Researcher: The target is a globin from Actinomycetes, possibly just one domain of it: MLVADQGLKSGDRMTSSQVDRKVEDFYAAIGGEPFFRALTARFYELVAEDEVLAPLFPVTDWAMHADHLAEHFIRMYGDNDLTAAWEPRLHQAHSHFLIAREHRLRWLELMAAAGGDLDAPEPGFGEFMTIMKVASGEMMAASRGAALARGERFHWDGSPR

The starting design is a 63-residue minibinder: VRYLSERADRLIDEFVDALAKSGGNREKVLRDFVRDFMDFVDENGGFSRTAVFVRYFVRYLLR

Folding the sequences together gives this model.
Amino acid sequence: MLVADQGLKSGDRMTSSQVDRKVEDFYAAIGGEPFFRALTARFYELVAEDEVLAPLFPVTDWAMHADHLAEHFIRMYGDNDLTAAWEPRLHQAHSHFLIAREHRLRWLELMAAAGGDLDAPEPGFGEFMTIMKVASGEMMAASRGAALARGERFHWDGSPR
Amino acid sequence: VRYLSERADRLIDEFVDALAKSGGNREKVLRDFVRDFMDFVDENGGFSRTAVFVRYFVRYLLR
Repeated sequence: MLVADQGLKSGDRMTSSQVDRKVEDFYAAIGGEPFFRALTARFYELVAEDEVLAPLFPVTDWAMHADHLAEHFIRMYGDNDLTAAWEPRLHQAHSHFLIAREHRLRWLELMAAAGGDLDAPEPGFGEFMTIMKVASGEMMAASRGAALARGERFHWDGSPR
Repeated sequence: VRYLSERADRLIDEFVDALAKSGGNREKVLRDFVRDFMDFVDENGGFSRTAVFVRYFVRYLLR
């Protein structure tokens, strides 16, 4: 692919401006910062009581986790700054384990439940959850790369060995 | 309901599987996924905010 993945140069510039606007429209439509703060607070209330996800957290300051995740979403969607979205990767480096498929699926279930508990606005929340399916899959793949960099061995499903 | 069709879910599942298997060679997997997802959106008569987010997210990962 020539020219840095710009298969549609004209469309890419115009699409980039339109992309930024659609991200801003999504953020407003789903409820902006107050929504994400409420969502992550509810999500981590659920995680705190969850037998699958809770044991994965060495630090059980759930309010801290909720604040960090909300700030991540707010930066990504509200500031329209995807570079800021990567700063929480330093946060991810504190993960002590591989993300297994079971963990990803449970994460998605609890996030959906949190949105349901809040009567999250549609279609925005459904769109958000589709992004979370993509993002959580990438995070699972990235956790494998990090474990390999640490010299860890694991099975193909992410379970330790 | 508001999430995408079964086909869209399969595209995402294939993407996740390919990423998990790719090791350090993620660039092709990411570019292929964006292409396939945007083609699916075009074939189904619309441009969704979800597709915009997916494209935006993947471009960030490719930096």

Where does it sit?

Modeller: All structures and outcomes here are model predictions, untested by experiment. The binder's third helix lies against a largely hydrophobic target surface including F26, Y77, L82, W86, I131 and V134. Its first helix follows the target from K133 to R144. Salt bridges reach target D12, E127, K133 and E138.

Researcher: What do the binder mutations A20→L and F57→Q do?

Modeller: A20, in helix 1, hydrogen-bonds to target R144 through the backbone, and F57, in helix 3, covers target V134, A135 and E138. Predicted binding is essentially unchanged, so the starting design remains the reference for comparison. L20 adds target M140 and A141, while Q57 trades its partners for W86. A gain may offset a loss.

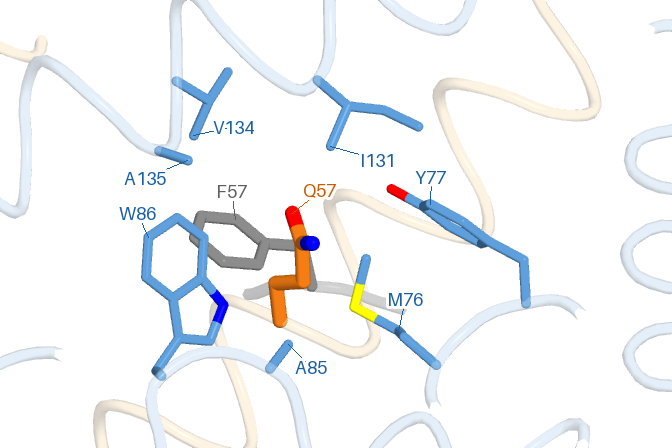
F57→Q near target W86, V134 and A135, with the old side chain gray, the new one orange and target residues blue. In every panel, a dashed line is a polar contact in that particular model; the text goes by what most predictions agree on, which may be fewer bonds.

Researcher: And R49→K with T50→I, in helix 3?

Modeller: R49 rests on target F26 and pairs with E127, while T50 touches T130. The mutant comes out behind in the prediction. Its placement is too uncertain to explain why.

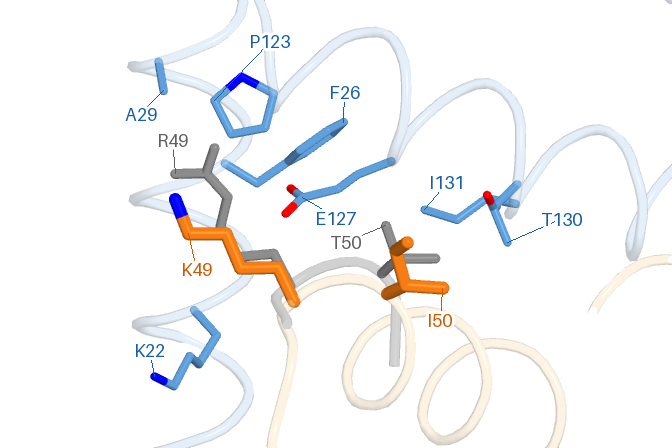
R49→K and T50→I near target F26, E127 and T130.

Researcher: How about R49→L with Y56→R?

Modeller: R49 has that same salt bridge, and Y56, further along helix 3, leans on target V19 and L82. Predicted binding is greatly improved, making this the reference. The binder shifts, and L49 nestles among target F26, Y77, E127 and I131, with a backbone hydrogen bond to E127. R56 hydrogen-bonds to target N80, and binder D17 pairs with target R101. Leucine plausibly suits this greasy pocket better than a charged residue, though either mutation could contribute.

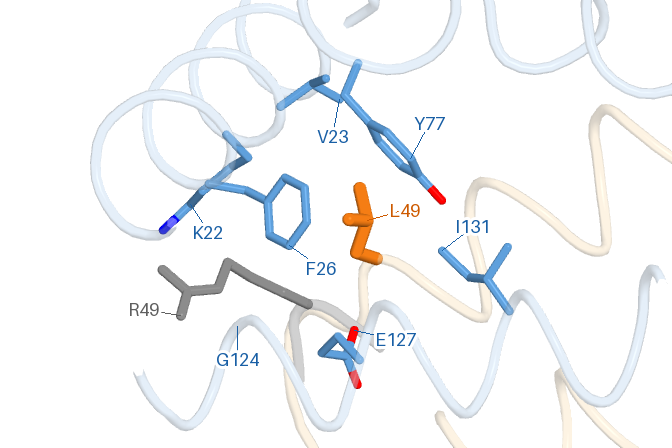
R49→L among target F26, Y77, E127 and I131.

Researcher: What about F47→A and F53→V?

Modeller: F47, in the loop before helix 3, touches target M14 and K22. F53 now sits among target M76, L82, W86, I131 and V134. This is a much poorer predicted binder, with no reliable placement. Shrinking two aromatic rings probably removes too much hydrophobic contact.

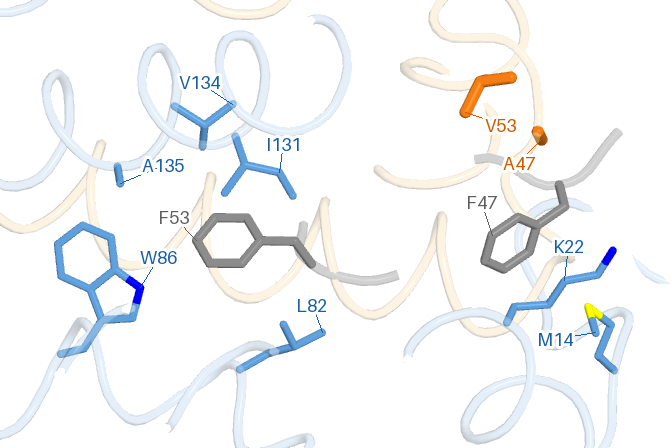
F47→A and F53→V, laid onto the earlier pose, near target M14, K22, W86 and I131.

Researcher: Take L19→G and M38→Y.

Modeller: Binder L19, in helix 1, meets target E138 and A141, and M38, in helix 2, meets target S10. The mutant is inferior by the score. The pose moves, G19 only grazes A141, and Y38 finds no lasting partner. Glycine offers no side chain and tends to destabilize helices, which may both matter.

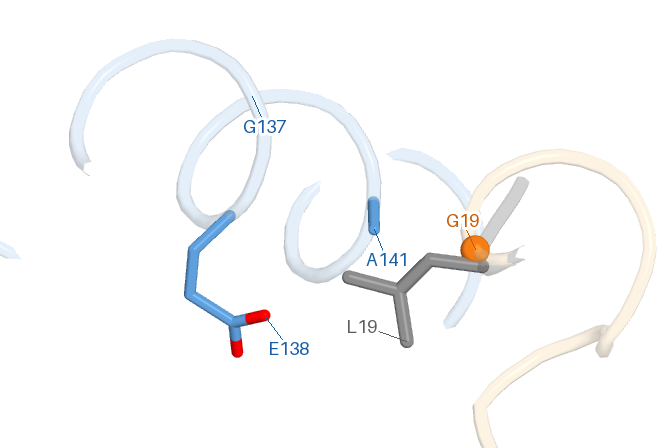
L19→G beside target G137, E138 and A141.

Researcher: What happens with S48→N and F57→W?

Modeller: Loop residue S48 brushes target E127, and F57 now contacts target W86, V134 and E138. Predicted binding is sharply reduced. N48 hydrogen-bonds to E127 and W57 keeps the same neighbours, while binder R55 loses its salt bridge to target D12. Those contacts hardly explain so large a drop.

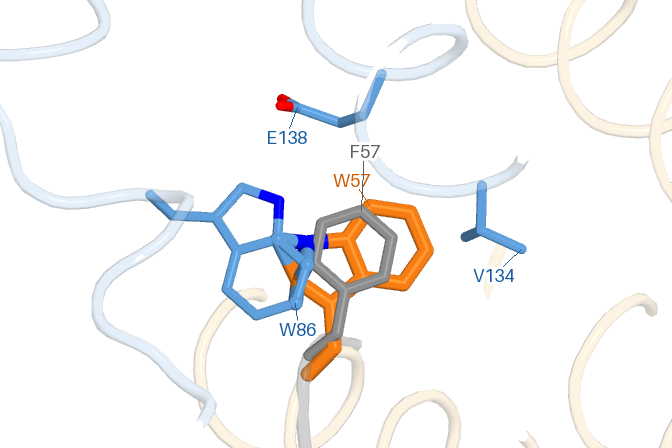
F57→W beside target W86, V134 and E138.

Researcher: And L49→S together with R56→Y?

Modeller: L49 fills the pocket by target F26, Y77 and I131, and R56 bonds to target N80. The mutant comes out far behind in the prediction. The binder shifts, Y56 returns to target V19 and L82, and S49 holds only a hydrogen bond to E127. Serine likely leaves the pocket underfilled, though the two mutations' effects cannot be separated.

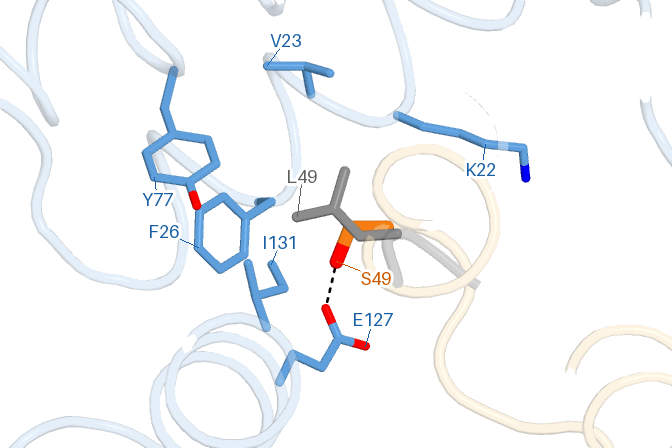
L49→S near target F26, Y77, E127 and I131.

Researcher: How do L19→A and F53→L fare?

Modeller: Binder L19 lies against target E138 and A141, and F53 occupies the patch around target M76 and V134. By the score, the mutant is markedly inferior. A19 hardly reaches its partners. In a shifted pose, L53 moves toward target F26 and Y77, and binder L49 loses Y77. Hydrophobic character alone may not suffice, with size counting too.

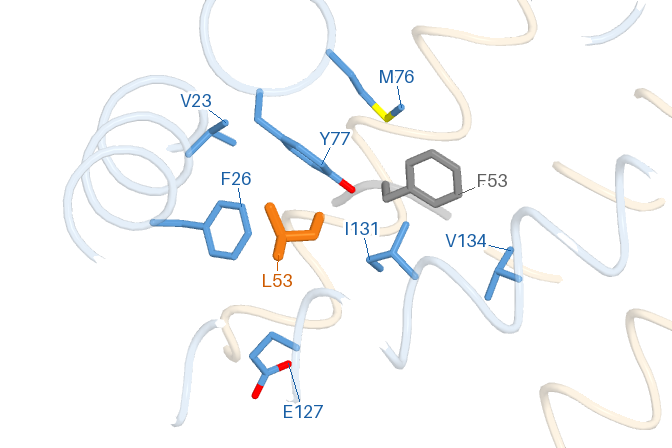
F53→L near target F26, M76, Y77 and I131.

Researcher: What about R35→Q with T50→K?

Modeller: R35, in helix 2, has no consistent target partner. T50 touches target T130 and I131 and makes a backbone hydrogen bond to E127. Predicted binding is greatly reduced, and the pose is uncertain. Lysine may be too long for this close approach, but that is conjecture.

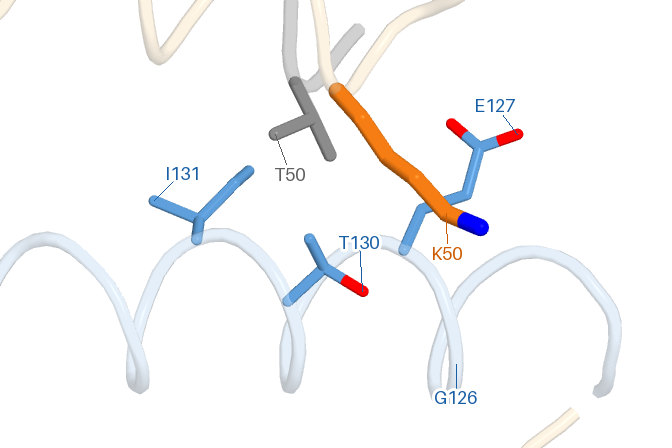
T50→K near target E127, T130 and I131.

Researcher: And L4→M with M38→Q?

Modeller: L4, in the binder's opening loop, touches target T130, and M38 touches target S10. This is a better predicted binder and becomes the reference. Neither new residue holds a stable target contact. Binder S48 gains a hydrogen bond to target E127, but that also appeared with L19→G and M38→Y, so the contacts leave the gain unexplained.

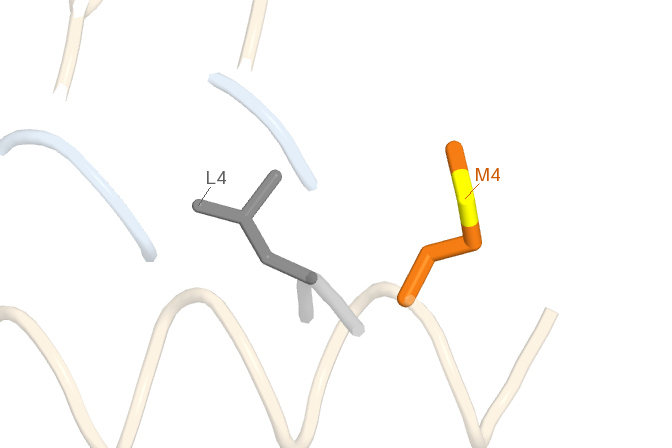
L4→M, with the old binder laid onto the new pose and no target residue close enough to draw.

Researcher: What do I12→T and F57→R do?

Modeller: I12, in helix 1, sits against target K133 and V134, and F57 against target W86 and E138. The mutant falls well behind in the prediction. T12 keeps both neighbours, while R57 leaves W86, touches target E87 and forms a salt bridge with E138. New charge pairing apparently cannot make up for two less hydrophobic side chains.

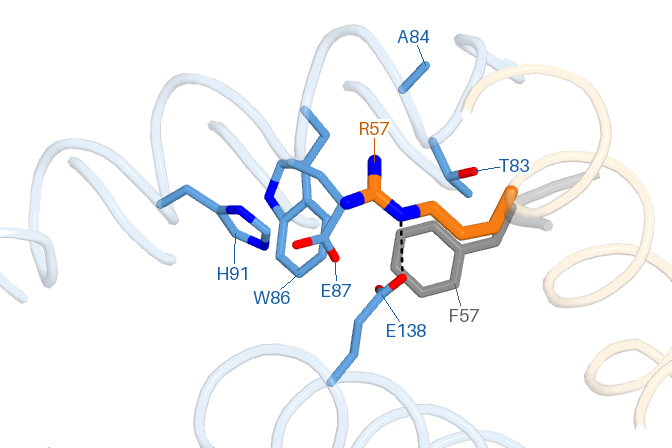
F57→R near target W86, E87 and E138.

Researcher: Consider F47→E and F53→V.

Modeller: F47 spans target M14 and K22, and F53 still sits in its hydrophobic patch. Predicted binding is heavily reduced. The pose shifts, E47 retains only M14, forming no salt bridge with K22, and V53 reaches just target L82 and I131. Lost aromatic surface is again the likely cost.

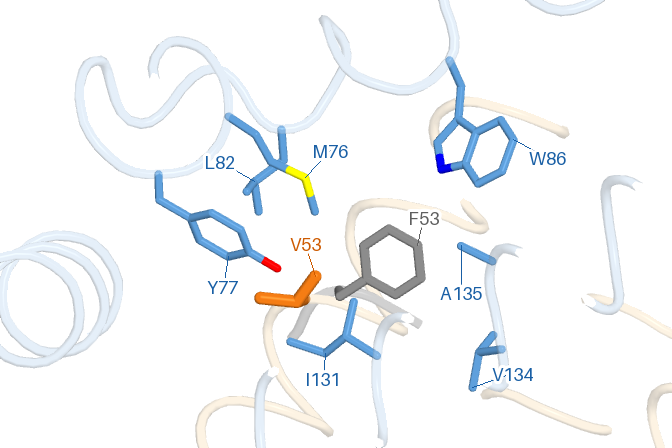
F53→V among target M76, L82, W86 and I131.

Researcher: How about F33→V with S48→F?

Modeller: F33, in helix 2, contacts target V134, and S48 hydrogen-bonds to target E127. The result is a far poorer predicted binder. V33 loses its hold, F48 merely skims E127, and the binder moves. Valine seems too short to reach, and phenylalanine cannot replace serine's hydroxyl.

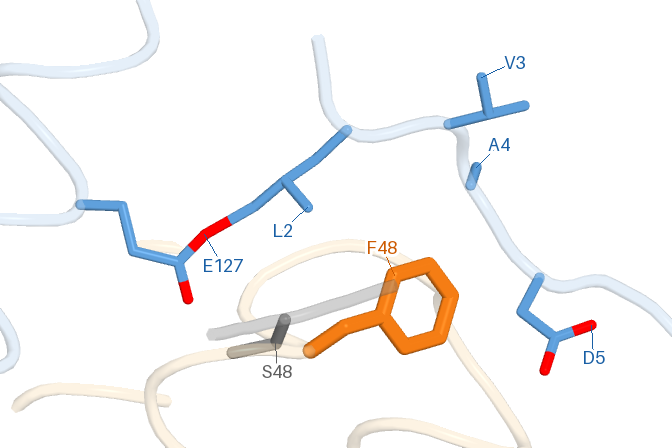
S48→F near target E127 and residues L2 to D5.

Researcher: And D9→W with V16→L, in helix 1?

Modeller: D9 forms a salt bridge with target K133, and V16 rests on target G137. This mutant is far inferior by the score. The new residues touch the same partners, and binder D13 takes over the salt bridge, but binder L19 and R26 both lose target E138. The added bulk may disturb the fit between the helices.

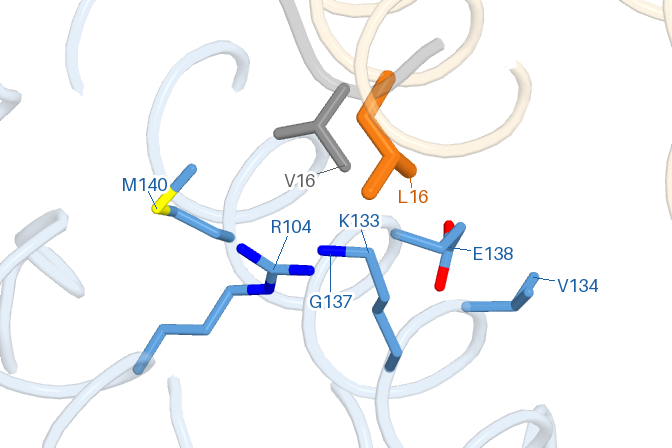
V16→L near target K133, G137 and E138.

Researcher: What about A20→L with V52→L?

Modeller: A20 now just grazes target R144, and V52, in helix 3, contacts target V19 and L82. Predicted binding is improved, and this becomes the reference. L20 lies against target A141 and R144, while L52 keeps valine's partners. The longer side chains probably fill spare room, though neither can be credited alone.

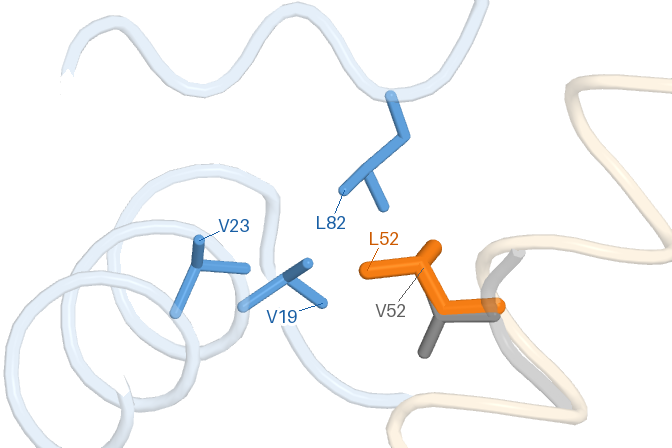
V52→L beside target V19, V23 and L82.

Researcher: How do T50→S and F57→Q compare?

Modeller: T50 makes backbone and side-chain hydrogen bonds to target E127 and touches T130 and I131. F57 contacts target W86 and E138. The mutant comes out behind in the prediction. S50 keeps the bonds but loses I131, Q57 keeps only W86, and binder Y60 loses W86. Thinner packing is a plausible cause, although F57→Q was tolerated in the starting design alongside A20→L.

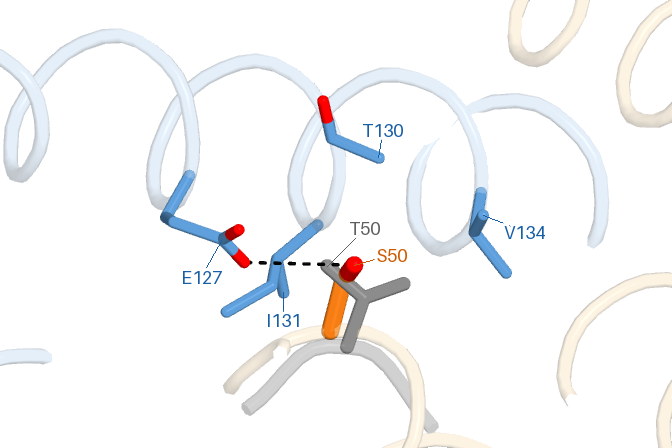
T50→S beside target E127, T130 and I131.

Researcher: And T50→S with F53→V?

Modeller: T50 is as just described, and F53 now contacts target M76, I131, V134 and A135. Predicted binding is reduced. S50 again gives up I131, and V53 meets only L82 and I131, probably covering too little of the patch.

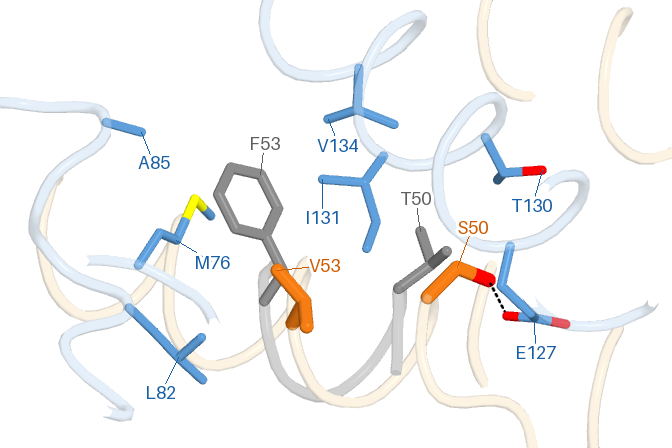
T50→S and F53→V near target M76, L82, E127 and I131.

Researcher: What about T50→S with Y60→N?

Modeller: T50 again bonds to target E127, and Y60, late in helix 3, lies against target T83 and W86. The mutant is about level by the score, so the reference stands. S50 keeps its hydrogen bonds, and N60 loses W86 but hydrogen-bonds to T83. Serine thus seems tolerable, suggesting that the mutations at 57 and 53 drove the previous two losses.

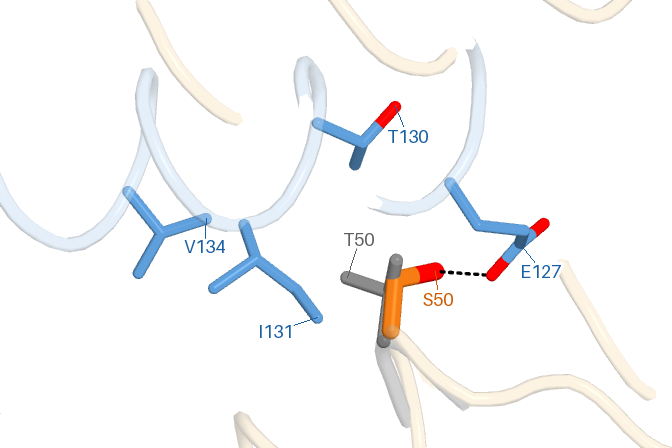
T50→S near target E127, T130, I131 and V134.

Researcher: Which design is best overall?

Modeller: The one carrying L4→M, A20→L, M38→Q, R49→L, V52→L and Y56→R. It is a far better predicted binder than the start, with a confidently modelled interface: VRYMSERADRLIDEFVDALLKSGGNREKVLRDFVRDFQDFVDENGGFSLTALFVRRFVRYLLR

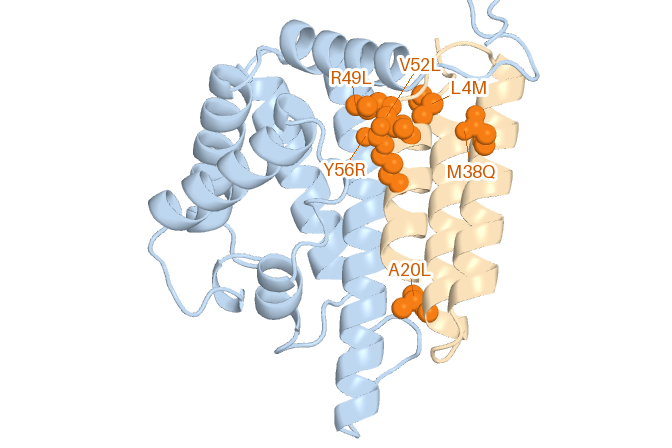
The final complex, with the target pale blue, the binder pale orange and side chains that differ from the start as orange spheres.

Researcher: So what does this target want?

Modeller: The predictions favor a hydrophobic face on helix 3: leucine at 49 by target F26 and Y77, phenylalanine at 53 by M76 and I131, leucine at 52 by V19 and L82, and preferably phenylalanine at 57 by W86. Binder F33 and F47 extend that surface, while I12, V16, L19 and L20 line the target's helix from K133 to R144.

Around it, the favored design has small hydroxyl side chains at 48 and 50 for target E127, and arginine at 56 for N80. Binder D9, D17 and R26 pair with target K133, R101 and E138.

The predictions argue against shrinking binder residues 19, 33, 47 or 53, against serine or a positive charge at 49, and against tryptophan or arginine at 57. Added bulk at 9, 16, 48 and 50 also fares poorly. Mutations always come in pairs here, so each single-position preference is an inference.